# A minibinder interface with a Bernardetia thioesterase domain-containing protein

The starting design is a helical minibinder of 69 residues that rests its third and fourth helices against a thioesterase domain-containing protein from Bernardetia.

Target sequence: MNPILAMMKSQEGKKMGAMNPPLSAWLDGRLISASEGELEMEYQVREEMTNPVAILHGGVHAAIMDDLIGMSCFSLALPQVYLSINLTVDFLGQAKVGDKIIAKTILVRKGKTIINFSAEIHHAETGKLISRATSNLVNSGMQSAWAKEEE

Starting design: SKERKRLEKIILKFIEENQPQEVVDAFEEGVKKGKVSLDLLYEISQAAEKKGDEEMAQLVLRYAYLLSQ

Predicted starting complex, target first:
Amino acid sequence: MNPILAMMKSQEGKKMGAMNPPLSAWLDGRLISASEGELEMEYQVREEMTNPVAILHGGVHAAIMDDLIGMSCFSLALPQVYLSINLTVDFLGQAKVGDKIIAKTILVRKGKTIINFSAEIHHAETGKLISRATSNLVNSGMQSAWAKEEE
Amino acid sequence: SKERKRLEKIILKFIEENQPQEVVDAFEEGVKKGKVSLDLLYEISQAAEKKGDEEMAQLVLRYAYLLSQ
């Protein structure tokens, strides 16, 4: 088990807000489970996340899945920096203020140049699929800061 | 490296002595000097977990995430 994944697993059951960049902190997810490239996170729909009819904003569906995909790539502890080049989102159902939702990621393919993830959001109580996404991350050629020790 | 192991000992000692500001200062110094490895991040995280310092454990993970960018 790589050190990143080990640290993430120690946080299972806990809110991840202090650990994340400001957007991730604003989403305020609770880590349910972590494995290499595959995370499950619970969120609560808040009023500021919704449109005027109190339905979860499409942009927030996208932010949740994009953020979780980035954390999933982080869980791989790769020596190079990978950057998102796309995010394709299908909006399939609705969530309202007070609802709990579960986002999960799947590592579809880990290549040397491209890593492909998918993500889904389900309503926590009903299990209904409310959105899904796919994304490609590209090896930027830049080394992560922790890989530079041996240089 | 010898410098990374020395930094680890200093930080772990500050954690054991409950000196949180000194931990933050030493950690930030290590980041500036490029003396931070995954092994160091993990050891600091484990020491924080053992003492029940959840805030420090999360801070270490945050730095690891920033370093991966």

On the binder's helix 3, Leu38, Tyr42 and Ser45 lie along the target's Pro3, Ile4, Ala6 and Met7. On helix 4, Leu61, Ala64, Tyr65 and Ser68 gather around target Phe74. The binder's Glu49, Glu54 and Gln58 make polar contacts in the region of target Gln11, Lys14 and Lys15. All structures and outcomes described here are computed predictions, not laboratory measurements.

## Helix 1 and the binder's C-terminal end

The first candidate carries I11M, and its predicted effect on binding is null. Position 11 sits in the binder's helix 1, where neither isoleucine nor methionine keeps a lasting contact with the target. The starting design remains the best design so far.

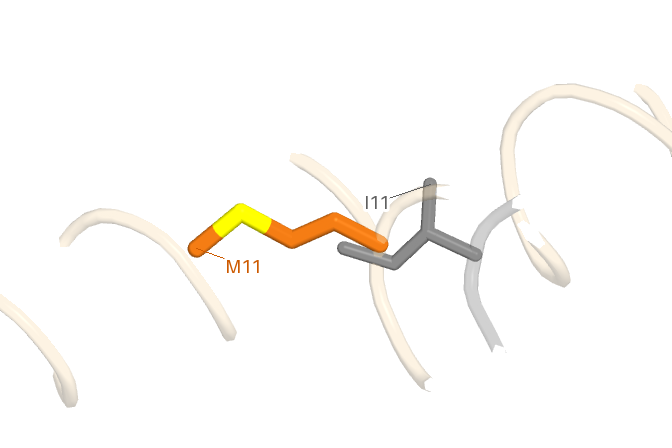
Close-up of I11M, with the old side chain gray and the new one orange; target residues, blue in close-ups, are too distant to appear here. These views use one predicted model apiece and draw its polar contacts as dashes; some don't hold up in repeat predictions, and the text doesn't count them.

If Q69L is introduced, binding is expected to suffer. The binder's terminal Gln69 only grazes target Val81, yet with leucine there the binder cannot be placed reliably on the target. So slight a contact does not explain the loss. Gln69 stays.

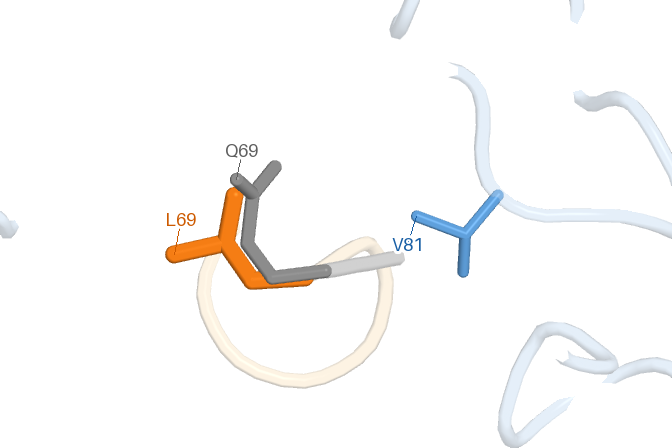
The Q69L edit beside target Val81.

The Y65R variant's predicted affinity is higher than that of the best design so far. Tyr65, on the binder's helix 4, lies against target Pro21, Met71 and Phe74. Arginine keeps these contacts and adds a hydrogen bond to target Ser24 and a salt bridge to target Asp67, while binder Gln58 gains contact with target Met19. The site appears to suit a side chain whose hydrocarbon stem covers nonpolar surface and whose positive tip reaches polar partners. Y65R is carried forward.

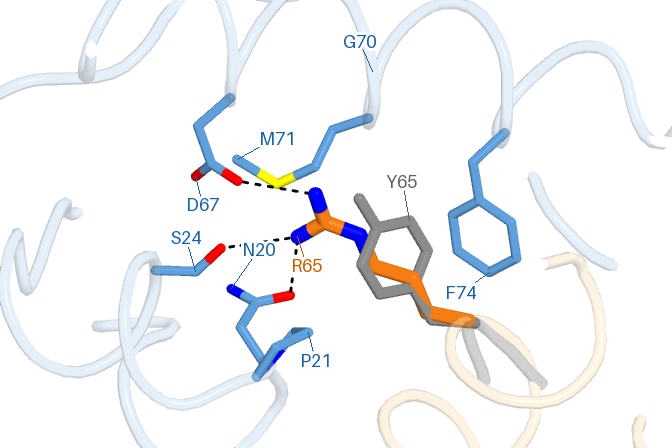
The Y65R edit among target Pro21, Ser24, Asp67, Met71 and Phe74.

## Helix 4 and the target loop around Met19

Modelling Q58H suggests much poorer binding. Gln58, on the binder's helix 4, forms a hydrogen bond with target Gln11 and leans on target Met19, whereas the histidine variant has no dependable binding position. A rigid ring may be unable to put its polar atoms where the flexible amide does. The edit is dropped.

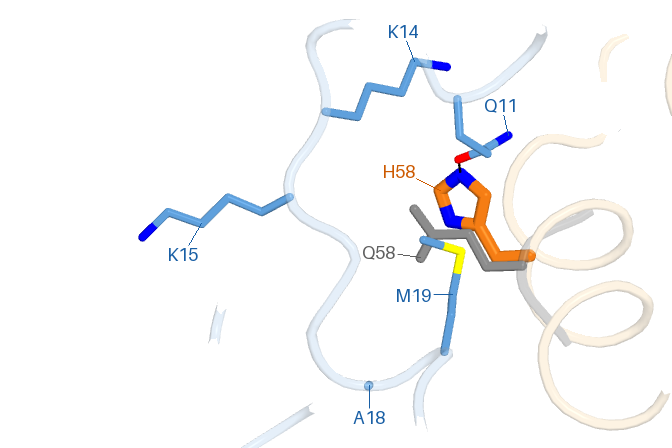
The Q58H edit near target Gln11, Lys15 and Met19.

The binder bearing Y42F and Q58L is predicted to engage the target far less tightly than the best design so far. Beforehand, binder Tyr42 rests on target Pro3 and Ala6, and binder Gln58 bonds to target Gln11; afterwards, no convincing complex emerges. Leucine's side chain cannot form that hydrogen bond, which is a plausible cause, but the loss of the tyrosine hydroxyl may also matter. Neither edit is kept.

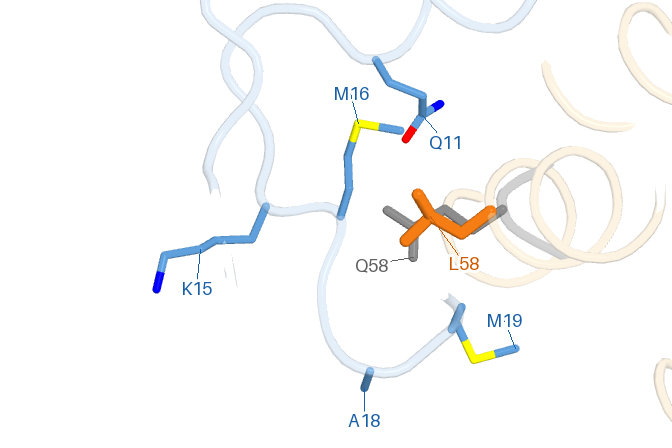
The Q58L edit near target Gln11, Lys15, Met16 and Met19.

The computed effect of R62Y on binding is strongly favorable. Arg62, on the binder's helix 4, contacts only target Met19, but tyrosine spreads across Met19, Asn20 and Pro21. A flat aromatic ring probably fits this loop better, since such rings pack well against methionine and proline. Elsewhere, binder Val36 gains backbone hydrogen bonds with target Ala145 and Ala147, and binder Tyr42 reaches target Met7. R62Y joins Y65R in the best design so far.

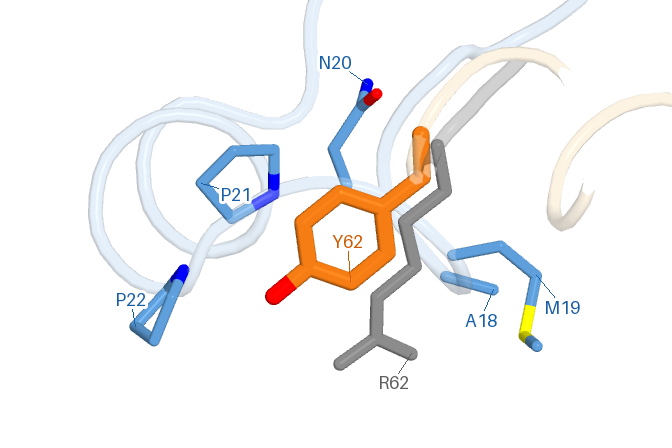
The R62Y edit against target Met19, Asn20 and Pro21.

## The ends of helix 4 and the target's C-terminal loop

If E55I and S68Y are introduced together, the prediction is severe impairment. Early in the binder's helix 4, Glu55 only brushes target Met19, while at the far end Ser68 fits against target Phe74 and Trp146. The candidate has no well-defined position on the target. Tyrosine may be too large for the space that serine occupies, though the edits cannot be judged separately. Both are discarded.

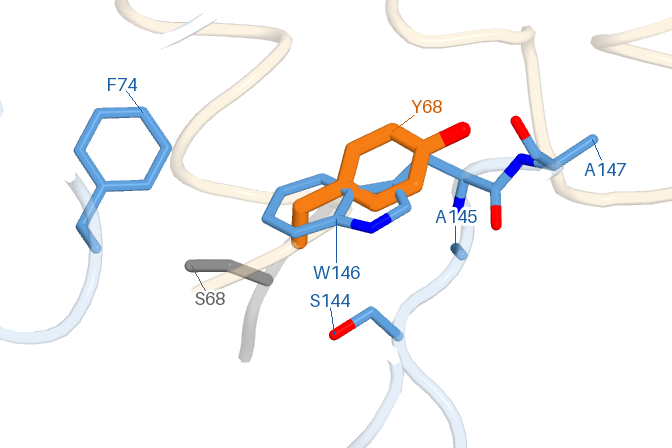
The S68Y edit, with the variant laid onto the earlier design's pose, near target Phe74, Ala145 and Trp146.

The L67Q variant's modelled affinity is far lower than that of the best design so far. Leu67, late in the binder's helix 4, makes a backbone hydrogen bond with target Ala145 and lies against both Ala145 and Trp146. Glutamine keeps the Ala145 contacts but loses the tryptophan. The binder also loses the Val36 backbone bonds and the contact of Tyr42 with target Met7.

New contacts, from binder Arg4 to target Glu149 and from binder Leu41 to target Trp146, do not compensate. A nonpolar side chain at position 67 seems to help hold this target loop in place, and Leu67 is retained.

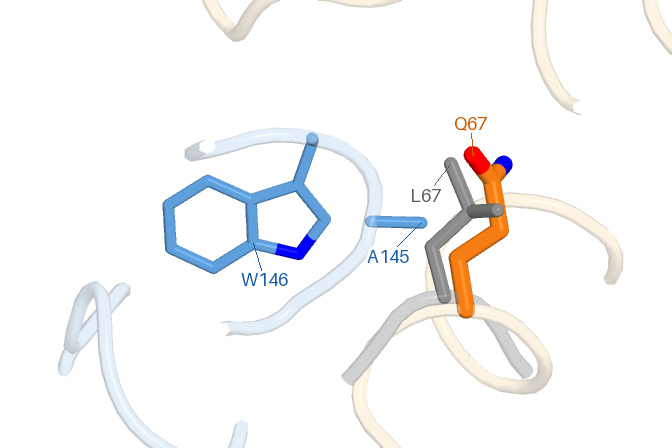
The L67Q edit beside target Ala145 and Trp146.

## The polar patch around target Gln11

Modelling E49D suggests unchanged binding. Glu49, on the binder's helix 3, forms hydrogen bonds with target Ser10 and Gln11, and the shorter aspartate reaches only Ser10. The bond to Gln11 therefore appears to contribute little from this position. With nothing gained, Glu49 stays.

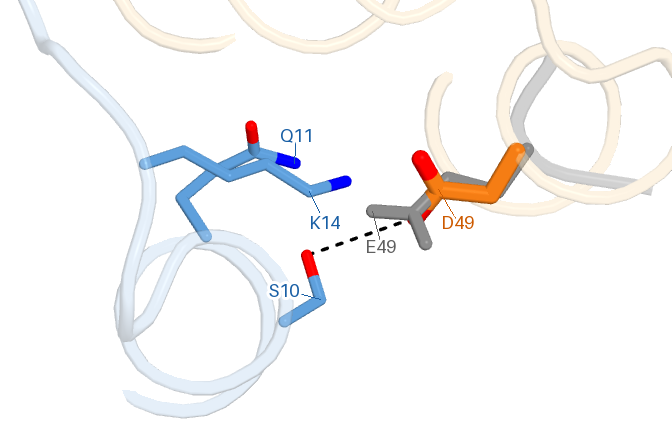
The E49D edit near target Ser10, Gln11 and Lys14.

The binder bearing A57Q is expected to hold the target much less tightly than the best design so far. Ala57, on helix 4, lies just within reach of target Gln11. Glutamine merely skims target Ser10, Gln11 and Lys14, while the binder loses its Val36 backbone bonds and the Tyr42 contact with target Met7. The added bulk may shift how the whole binder sits. Ala57 is kept.

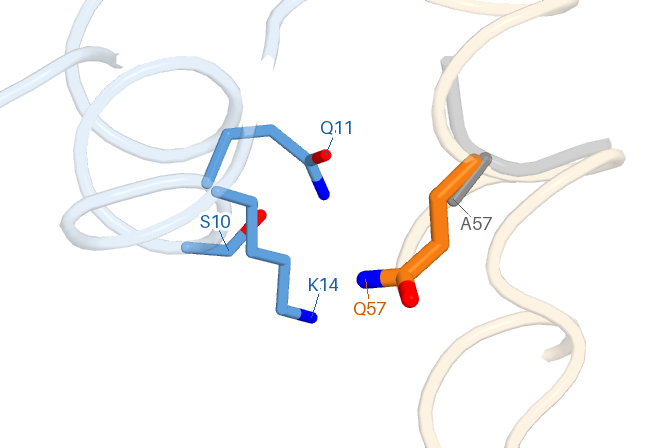
The A57Q edit facing target Ser10, Gln11 and Lys14.

## The nonpolar surface at target Phe74, Pro21 and Met7

For A64W, the predicted effect on binding is strongly unfavorable. Ala64, on the binder's helix 4, sits directly against target Phe74, and the tryptophan variant yields no trustworthy complex. Although the surroundings are hydrophobic, a space that suits a methyl group probably cannot take an indole ring. The edit is rejected.

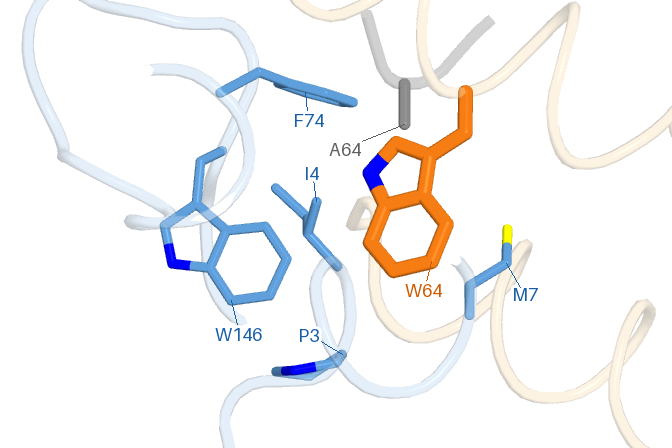
The A64W edit among target Ile4, Met7, Phe74 and Trp146.

If Y62F is introduced, essentially no change in binding is predicted. Phenylalanine covers target Met19, Asn20 and Pro21 just as tyrosine does. Because these side chains differ only by a hydroxyl, the comparison points to the ring as the useful part. The binder keeps Tyr62.

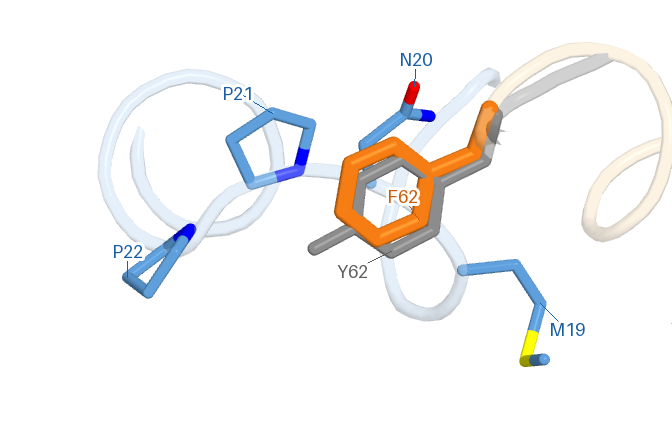
The Y62F edit against target Met19, Asn20 and Pro21.

With S45F and Y62R together, computed affinity is lower than that of the best design so far. On the binder's helix 3, Ser45 touches target Met7, and phenylalanine extends this contact to Ser10 and Gln11. Binder Arg62 holds target Met19 and Asn20 but gives up Pro21. The binder's Val36 backbone bonds disappear, as does the bond from its Glu49 to target Gln11.

Undoing the earlier gain at position 62 is the likelier cause, and it could mask whatever Phe45 contributes. The pair is not adopted.

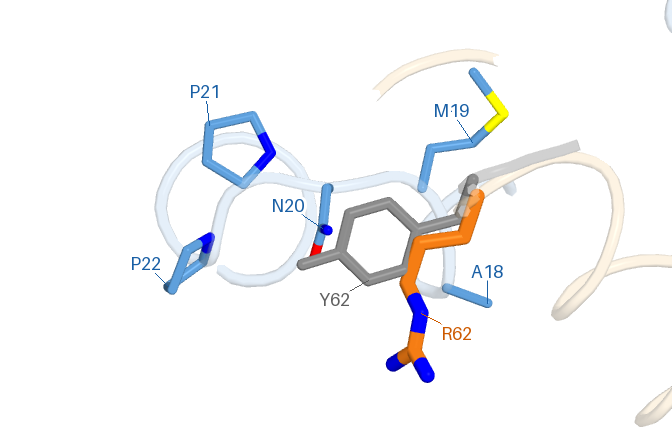
The Y62R edit beside target Met19, Asn20 and Pro21.

## Along the target's N-terminal helix

Modelling E49T suggests that binding stays about the same. The binder's Glu49 bonds to target Ser10 and Gln11, whereas threonine makes no persistent contact at all. These hydrogen bonds seem dispensable, perhaps because water can satisfy the same groups. The best design so far is unchanged.

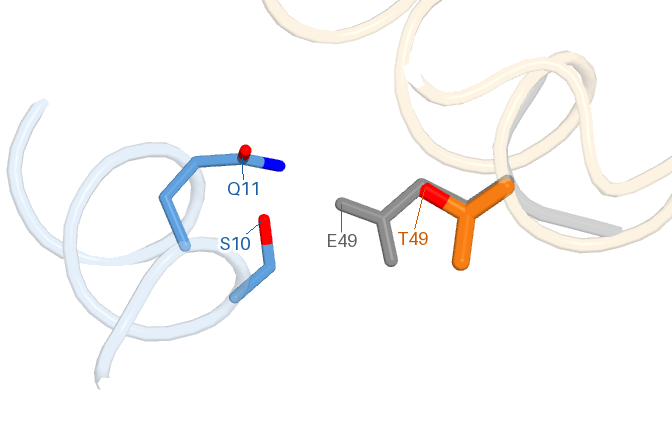
The E49T edit near target Ser10 and Gln11.

The binder bearing Y42L and S45F is predicted to engage the target more tightly than the best design so far. The positions lie about a turn apart on helix 3. Binder Tyr42 contacts target Ala6 and Met7, while leucine settles on Pro3 and Ala6. Binder Phe45 keeps serine's contact with target Met7 and adds Gln11, although binder Leu61 loses touch with target Met8.

A smaller side chain beside a larger one may follow the target helix more closely, but neither edit is tested alone, so the credit belongs to the pair. Both are carried forward.

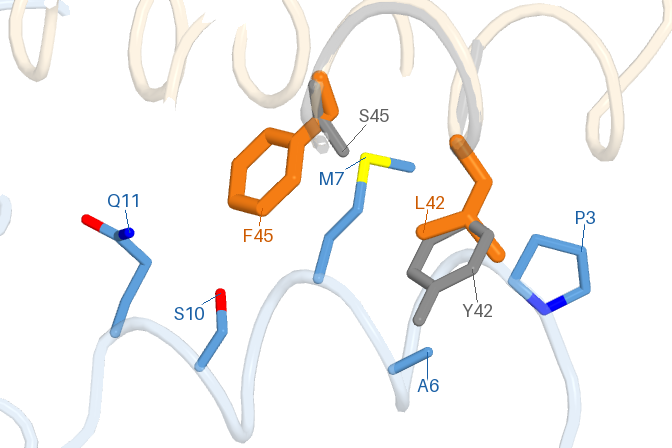
The Y42L and S45F edits along target Pro3, Ala6, Met7, Ser10 and Gln11.

The modelled effect of E49M on binding is strongly unfavorable. Methionine trades glutamate's hydrogen bonds for glancing contact with target Gln11 and Lys14. Binder Val36 loses its bond to target Ala145 and binder Leu42 leaves target Ala6, while the binder's Ser1 and Arg4 pick up target Glu150.

Since threonine gives up the same hydrogen bonds without harm, their loss is not a sufficient explanation. A long nonpolar side chain may instead sit poorly at this polar patch. Glu49 remains.

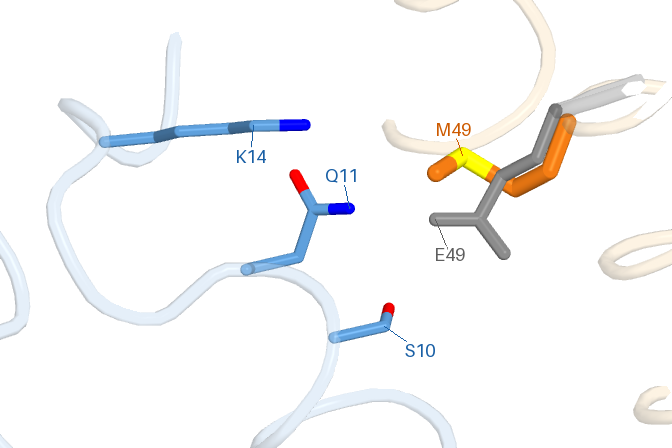
The E49M edit near target Ser10, Gln11 and Lys14.

If D39E and Q58W are introduced, binding is predicted to be greatly impaired. Asp39, on the binder's helix 3, hardly meets target Pro3, while binder Gln58 bonds to target Gln11 and the backbone of Lys15. The candidate cannot be positioned with any certainty. Replacing the amide with a bulky indole is the more plausible cause, in line with the other candidates altered at position 58, but D39E cannot be ruled out. Neither edit is retained.

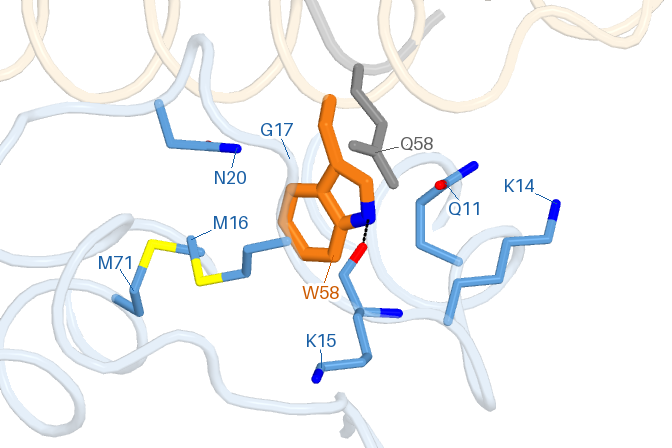
The Q58W edit among target Gln11, Lys14, Lys15, Asn20 and Met71.

## The whole interface

The best design overall carries Y42L, S45F, R62Y and Y65R. It is predicted to bind far better than the starting design, and its interface is modelled with confidence.

Final design: SKERKRLEKIILKFIEENQPQEVVDAFEEGVKKGKVSLDLLLEIFQAAEKKGDEEMAQLVLYYARLLSQ

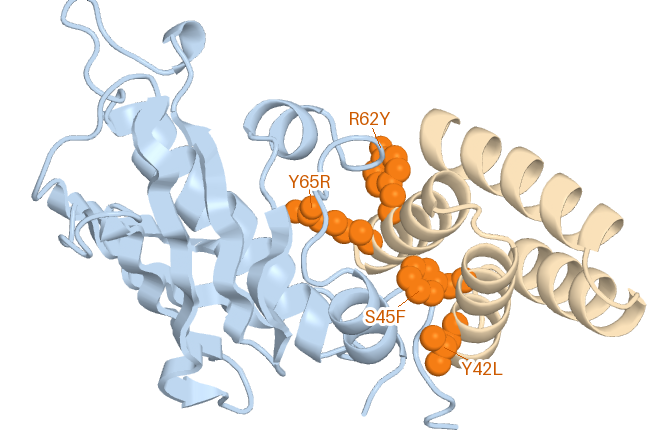
The whole final complex, with the target pale blue, the binder pale orange and the side chains that differ from the start as orange spheres.

The predictions favor a binder whose helix 4 combines nonpolar packing with well-placed polar groups. They prefer an aromatic ring at position 62, either tyrosine or phenylalanine, over target Met19 to Pro21. At position 65 they prefer arginine, which crosses target Met71 and Phe74 and reaches Ser24 and Asp67. They also favor keeping binder Gln58 for its hydrogen bonds to target Gln11 and Lys15, and binder Leu67 against target Trp146, on the loop that also pairs with the backbone of binder Val36.

On helix 3, the favored combination is Leu42 with Phe45, lying along the target's N-terminal helix. The binder's Leu38 and Leu61 add nonpolar contact, though no candidate tests them.

The predictions argue against bulky replacements for binder Ala57 and Ala64, and less certainly for Ser68. They also disfavor replacing the amide at 58, glutamine at 67 and leucine at 69. Binder position 49 accepts glutamate, aspartate or threonine about equally, but methionine there is expected to weaken binding sharply.